The surface this nanobody covers is a patch of strands and neighboring loops, where aromatic and aliphatic side chains lie among polar ones. It belongs to the target, a peptidase inhibitor I78 family protein from Pseudomonas.

Target sequence: MQSRLLLTATLLALLAGCASQPAERPGAQACNATRLAHLVGRMPDEATLEKARQQANAERVRVVAPGMVVTLEYDAQRLTLYTDEQGRIKLISCG

Starting nanobody: EVQLQASGGGFVQPGGSLRLSCAASGSLDLYVGVGWFRQAPGKEREFVSAIHLYIPGSSYYADSVKGRFTISRDNSKNTVYLQMNSLRAEDTATYYCAPSKDGNLRGIPDYWGQGTQVTVSS

The predicted pose of the binder on its target:
């Protein structure tokens, strides 16, 4: 069972090329950062990040510090926390 | 809420240059980016260019303007510029700037401020 399941999943991923993640359902609630302003000024420890992700209804979370090289693509299901030079949360957005 | 004011439009011959300014009434610290958009008569609004305010060197361009237009931000960080070179008749439009609170910097904004007219003709 596991070998057949793994082969099926692998074949689908390889054959589809770009088909790897379930598409977002139409009408699904998108990431919303409007209620997270109270986190500005705090340190982005793992507990704070996970709580923020959940409160924003995001699937993913990332922290971006000054000078980091990050990907620029828009991701509607990602919460991004930008920090200042001291590592404290400065700006919170989806994308 | 920050207010953005676009200016610097005018009349220019094909091949000419103009620099547009987008001045903020206050700090842009709460915004992810500033975008430039345009609307020609009888056409839909379209994305032109955007700058990410937090990630250095992060600029976006529509294919139609790439290589001719350059977006930048001044040292005070309250004004964003659009340098438009090698202008063509099809660049004739009203140009608008708008801030964004999320990472979708190419997205057409829901509201319009006042724009600045750019007219490219011989």
């Amino acid at each position: 069972m596991q070998s057949r399941l793994l082969l099926t999943a692998t074949l689908l991923a390889l054959l589809a090329g770009c088909a790897s993640q379930p598409a977002e359902r139409p009408g699904a609630q998108a990431c919303n950062a409007t209620r997270l302003a109270h986190l500005v000024g705090r340190m982005p420890d793992e507990a704070t990040l996970e709580k923020a992700r959940q409160q924003a209804n995001a699937e993913r979370v990332r922290v971006v510090a000054p000078g980091m090289v990050v990907t620029l693509e828009y991701d509607a299901q990602r919460l991004t926390l930008y920090t200042d030079e001291q590592g404290r949360i400065k700006l919170i957005s989806c994308g | 809420e920050v207010q953005l004011q676009a200016s610097g439009g005018g009349f220019v011959q094909p091949g000419g240059s103009l620099r547009l300014s987008c001045a903020a009434s206050g700090s842009l610290d709460l915004y992810v980016g500033v975008g430039w958009f345009r609307q020609a008569p009888g056409k839909e609004r379209e994305f032109v260019s955007a700058i990410h305010l937090y990630i250095p060197g992060s600029s976006y361009y529509a294919d139609s303007v790439k290589g001719r237009f350059t977006i930048s931000r001044d040292n005070s960080k309250n004004t964003v510029y659009l340098q438009m070179n090698s202008l063509r008749a099809e660049d004739t439009a009203t140009y608008y700037c708008a801030p964004s609170k999320d990472g979708n910097l190419r997205g057409i904004p829901d509201y319009w401020g006042q724009g600045t007219q750019v007219t490219v003709s011989s």

At the outset, the binder's CDR2 loop meets target V64, Y82 and T83 on the strands and V70 and L72 in a loop. Binder framework residue Y60 also rests on target L72, while CDR3 reaches target Y74 and C94. All structures here are computed, and each mutation's effect is inferred from a predicted interface rather than measured. Every mutant is compared with the parent sequence, the best design so far.

## K101->R in CDR3

Problem: What happens when binder K101->R spreads a positive charge over a broader group?

Solution: The modelled interaction is essentially unchanged, and the parent sequence stays. Both side chains only graze target S93. Elsewhere, binder Y54 gains a contact with target K90, without evident benefit.

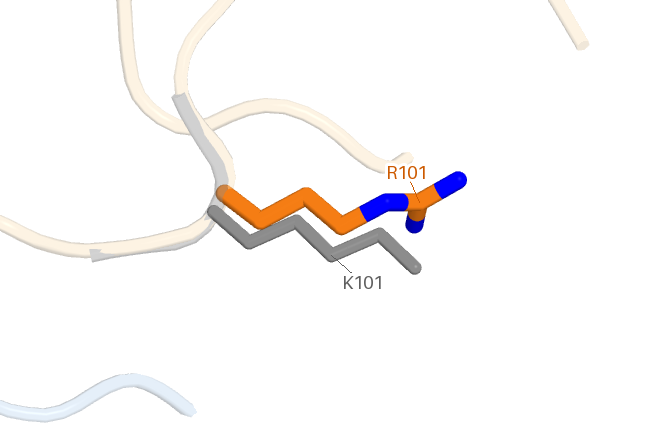
Binder K101->R, old side chain gray and new orange, with no target residue near enough to appear in blue. These views use one predicted model apiece and draw its polar contacts as dashes; the text counts only contacts that most of the models share.

## D29->S in CDR1

Problem: Does removing a negative charge from the binder with D29->S matter?

Solution: Predicted stability holds steady, so D29 remains. Aspartate and serine alike merely brush target L91, suggesting that the charge contributes little here.

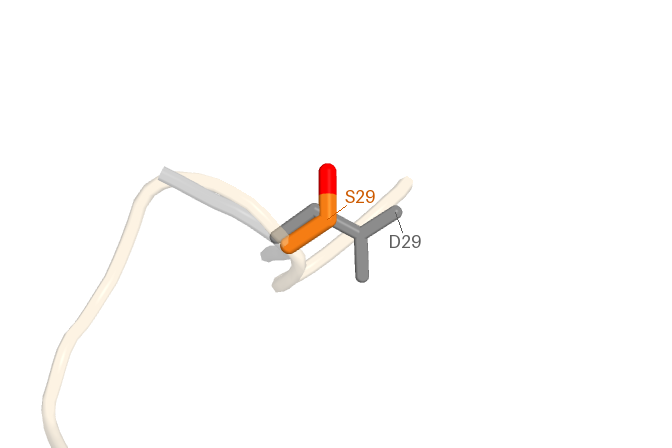
Binder D29->S, with no target residue close enough to draw.

## Y31->K in CDR1

Problem: What follows when binder Y31->K trades an aromatic ring for a flexible, charged chain?

Solution: The modelled interaction gets weaker, and the mutation is dropped. Tyrosine lightly touches target L91, whereas the mutant cannot be placed reliably. So faint a contact does not explain the loss, though the ring may help shape CDR1.

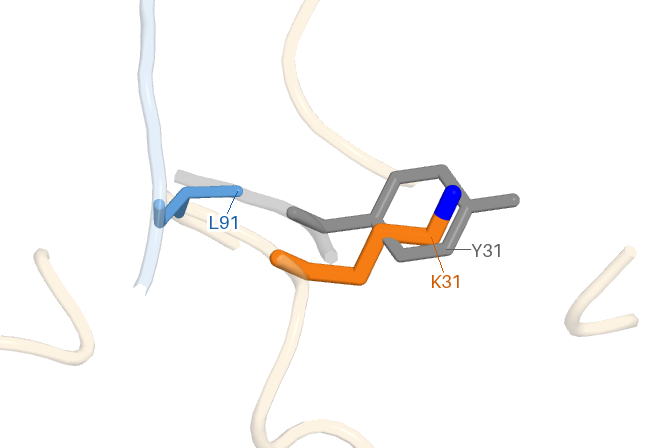
Binder Y31->K beside target L91.

## H52->V in CDR2

Problem: How does the binder fare with a small, branched hydrophobe, through H52->V?

Solution: This mutation is predicted to destabilize the complex greatly, so H52 stays. Histidine both packs against target Y82 and hydrogen-bonds to it. The mutant's pose is uncertain, but a valine side chain cannot make that bond, which plausibly contributes.

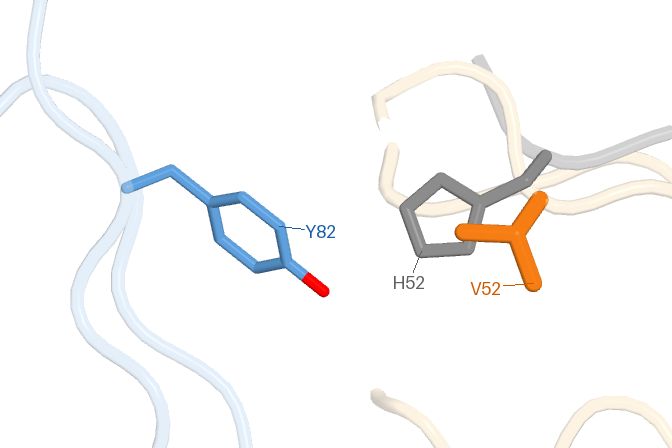
Binder H52->V beside target Y82.

## Y54->L in CDR2

Problem: What does an aliphatic side chain do in place of a ring, in binder Y54->L?

Solution: The modelled interaction is about as strong as before, and the parent sequence stands. Tyrosine lies against target V64 and Y82 and hydrogen-bonds to the T83 backbone. Leucine keeps only Y82 and adds target L91, a hydrophobic contact that may offset the losses.

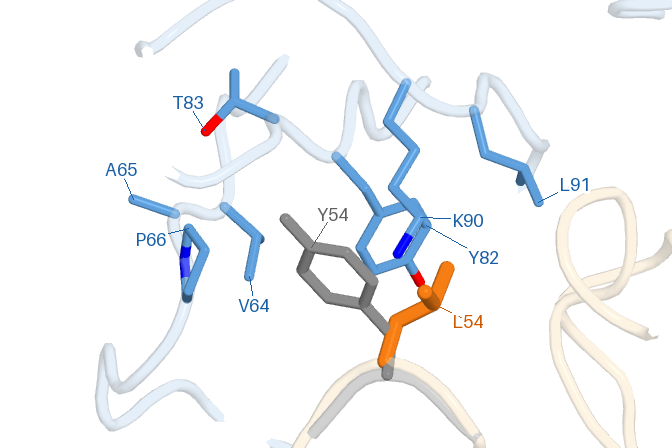
Binder Y54->L among target residues including V64, Y82, T83 and L91.

## Y54->F in CDR2

Problem: What if binder Y54->F removes just the hydroxyl?

Solution: Little changes in predicted stability, and the mutant is set aside. Phenylalanine gives up target V64 and the T83 hydrogen bond, settling against Y82, K90 and L91. That bond appears replaceable by packing.

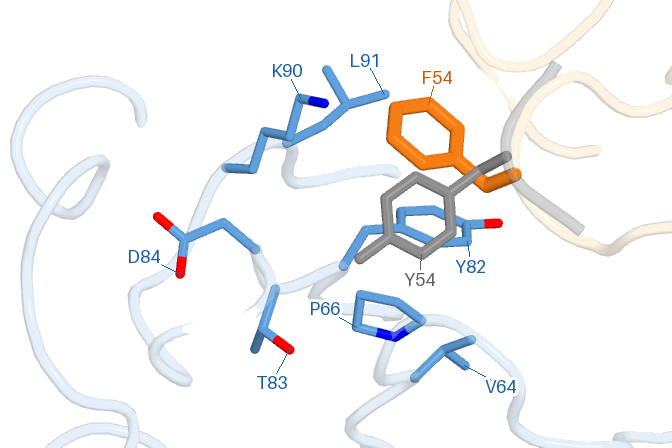
Binder Y54->F among target residues including Y82, T83, K90 and L91.

## Y54->W in CDR2

Problem: How does the complex respond to the double ring introduced by binder Y54->W?

Solution: The modelled interaction gets much stronger, and this mutant becomes the parent sequence. Tryptophan keeps target Y82 and exchanges V64 and T83 for K90 and L91. Phenylalanine has the same partners, so their identity alone cannot explain the gain. The broader indole probably covers the aromatic ring, the leucine and the lysine's hydrocarbon stem more fully.

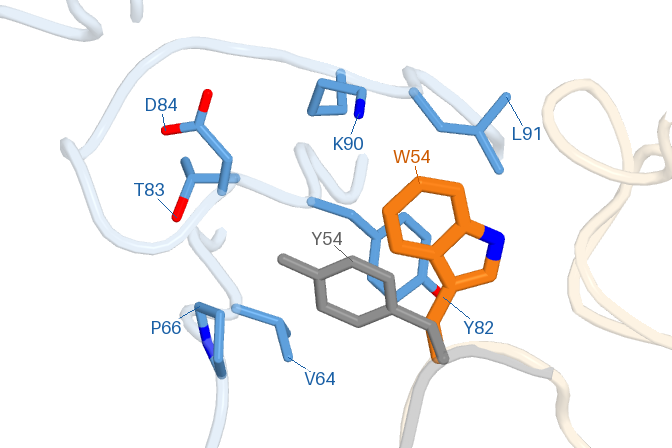
Binder Y54->W among target residues including V64, Y82, K90 and L91.

## W54->M in CDR2

Problem: What comes of putting a flexible hydrophobe here, with binder W54->M?

Solution: Methionine is predicted to destabilize the complex, so W54 is retained. It still reaches target Y82 and L91 but loses K90. A slender chain presumably covers less of this patch than a wide, rigid ring.

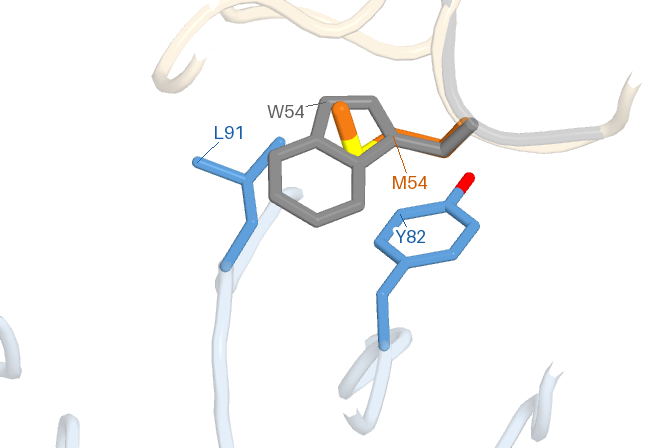
Binder W54->M with target Y82 and L91, the old binder laid onto the new pose.

## H52->R in CDR2

Problem: What is the effect of a long, positively charged side chain, in binder H52->R?

Solution: A far weaker modelled interaction results, and histidine stays. Its packing and hydrogen bond with target Y82 give way to an unreliable pose. Since valine also fares badly, the site seems to need compact shape and hydrogen bonding together.

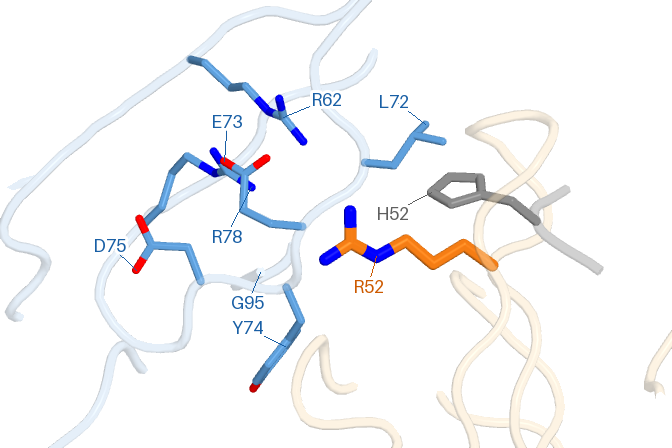
Binder H52->R with target residues including R62, L72, Y74 and D75.

## S58->G in CDR2

Problem: What happens when binder S58->G removes a side chain altogether?

Solution: The mutation is predicted to stabilize the complex, and it joins W54 in the parent sequence. Serine sits against target L72, while glycine hardly reaches it. Reduced contact does not itself explain a gain, but glycine may let CDR2 bend more comfortably or leave its neighbors room to settle.

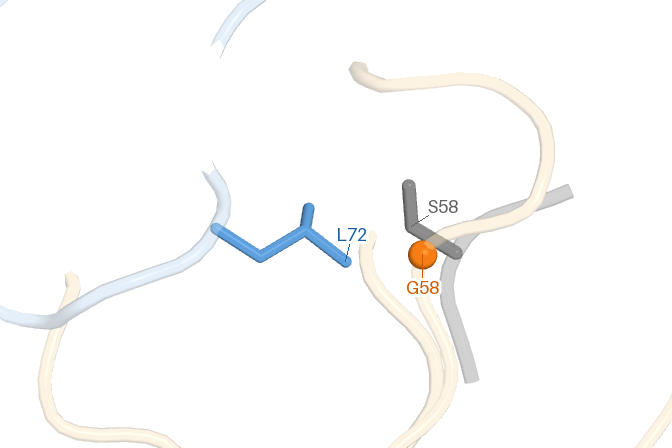
Binder S58->G beside target L72.

## I55->W in CDR2

Problem: How does a larger hydrophobe fare at the next site, in binder I55->W?

Solution: The modelled interaction gets weaker, so I55 remains. Isoleucine packs against target V70 and L72. Tryptophan instead meets target A65, P66 and G67 and hydrogen-bonds to the M68 backbone. Binder P56 takes up both vacated partners and binder H52 reaches L72, but binder Y60 loses a hydrogen bond that it makes to the target L72 backbone in the parent sequence. The new contacts apparently fail to repay this rearrangement.

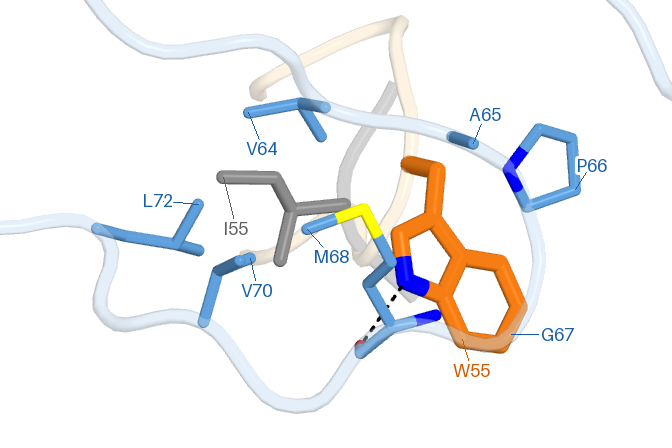
Binder I55->W with target residues including A65, P66, G67, M68, V70 and L72.

## K101->R alongside W54 and G58

Problem: Does binder K101->R behave differently now that CDR2 has changed?

Solution: Predicted stability is again about level, and lysine is kept. Either residue only skims target S93, so this position seems peripheral in both backgrounds.

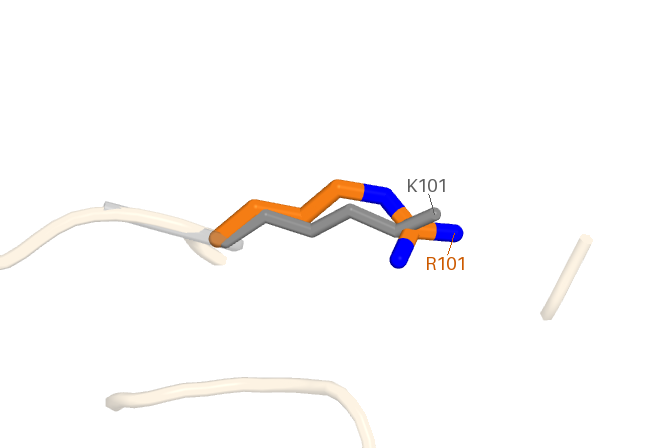
Binder K101->R, with no target residue near enough to show.

## G58->Y in CDR2

Problem: What does the binder's G58->Y mutation do by adding an aromatic ring?

Solution: It is predicted to destabilize the complex severely, and glycine stays. Tyrosine presses on target L72, which glycine scarcely touches, but binder Y60 loses its hydrogen bond to that residue's backbone. Bulk here probably crowds a more useful interaction.

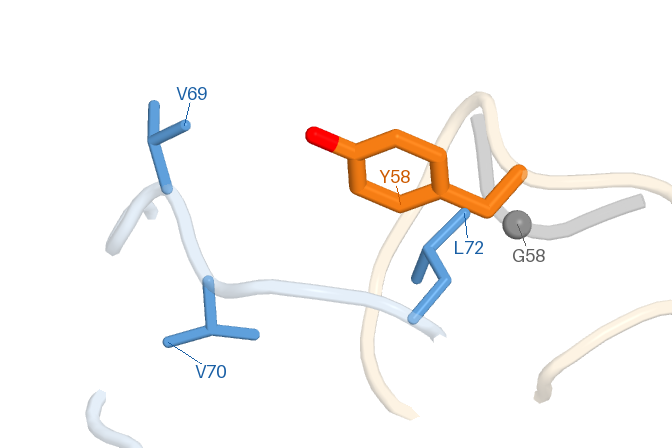
Binder G58->Y with target V69, V70 and L72.

## Y31->F in CDR1

Problem: What if binder Y31->F keeps the ring and drops the hydroxyl?

Solution: The modelled interaction holds at about the same strength, leaving the parent sequence in place. Both rings make only glancing contact with target L91. Taken with the lysine mutant, this suggests that the ring matters more than its hydroxyl.

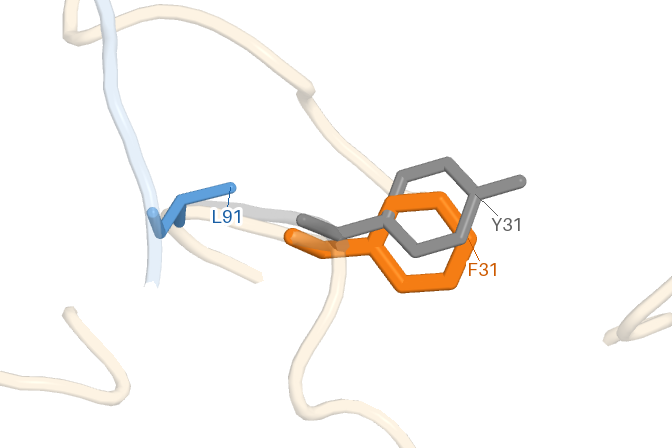
Binder Y31->F beside target L91.

## G58->T in CDR2

Problem: How is a small, branched side chain received, in binder G58->T?

Solution: Threonine makes the modelled interaction weaker and is not adopted. It packs against target L72 more than glycine does, while binder Y60 loses its own packing there. Serine, threonine and tyrosine all trail glycine, consistent with a need for space or backbone freedom.

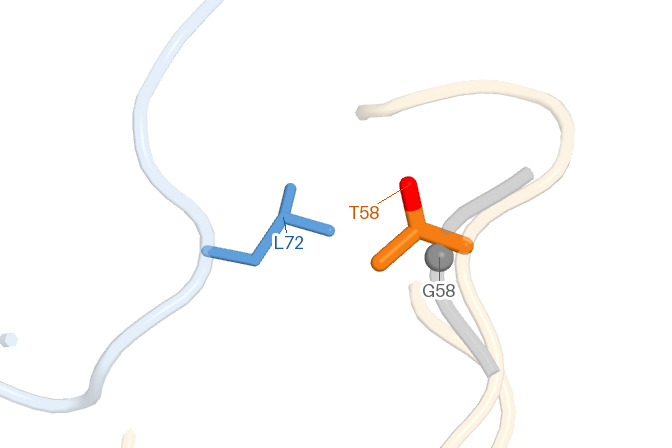
Binder G58->T beside target L72.

## V32->Y in CDR1

Problem: What follows when binder V32->Y swaps a compact side chain for a large aromatic one?

Solution: The modelled interaction gets much weaker, so valine stays. It lies just within reach of target Y82, L91 and S93, whereas the mutant has no dependable pose. Tyrosine may be too large for the space, though no contacts establish this.

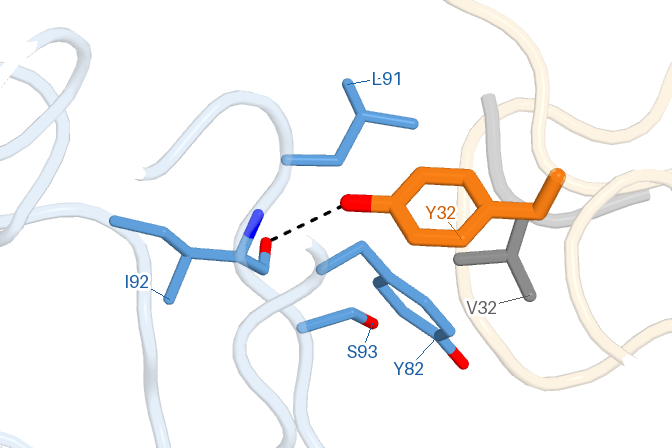
Binder V32->Y with target Y82, L91, I92 and S93.

## What this target wants

The best design carries Y54->W and S58->G. Its interface is confidently predicted, and its modelled interaction is much stronger than that of the starting nanobody.

Final nanobody: EVQLQASGGGFVQPGGSLRLSCAASGSLDLYVGVGWFRQAPGKEREFVSAIHLWIPGGSYYADSVKGRFTISRDNSKNTVYLQMNSLRAEDTATYYCAPSKDGNLRGIPDYWGQGTQVTVSS

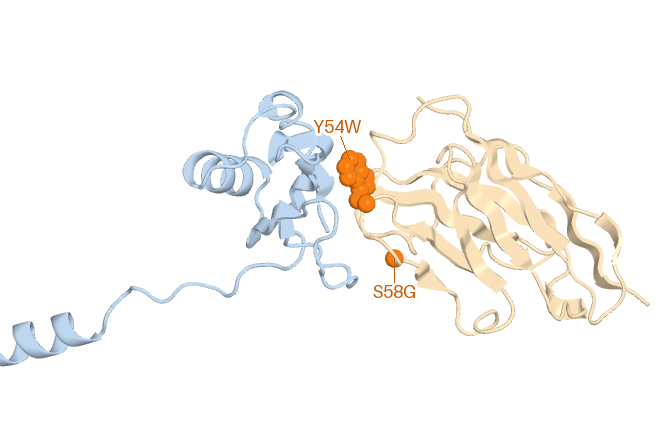
The whole final complex, target pale blue and binder pale orange, with the changes Y54->W and S58->G marked by orange spheres.

The predictions favor an interface built around binder CDR2: histidine at 52 to hydrogen-bond with target Y82, tryptophan at 54 across target Y82, K90 and L91, and isoleucine at 55 against target V70 and L72. They prefer glycine at binder 58, perhaps because it leaves binder Y60 free to pack against target L72 and bond to its backbone.

Binder G103 makes a backbone hydrogen bond with target C94, and binder N104 and D29 rest against target Y74 and K90, respectively. The first two are untested, and D29 is varied only in the starting design.

The predictions disfavor valine or arginine at binder 52, added bulk at 32, 55 or 58, and lysine in place of the ring at 31. On this surface, a larger side chain appears to help when it covers the strand patch, and to hurt when it disturbs the binder's hold on target L72.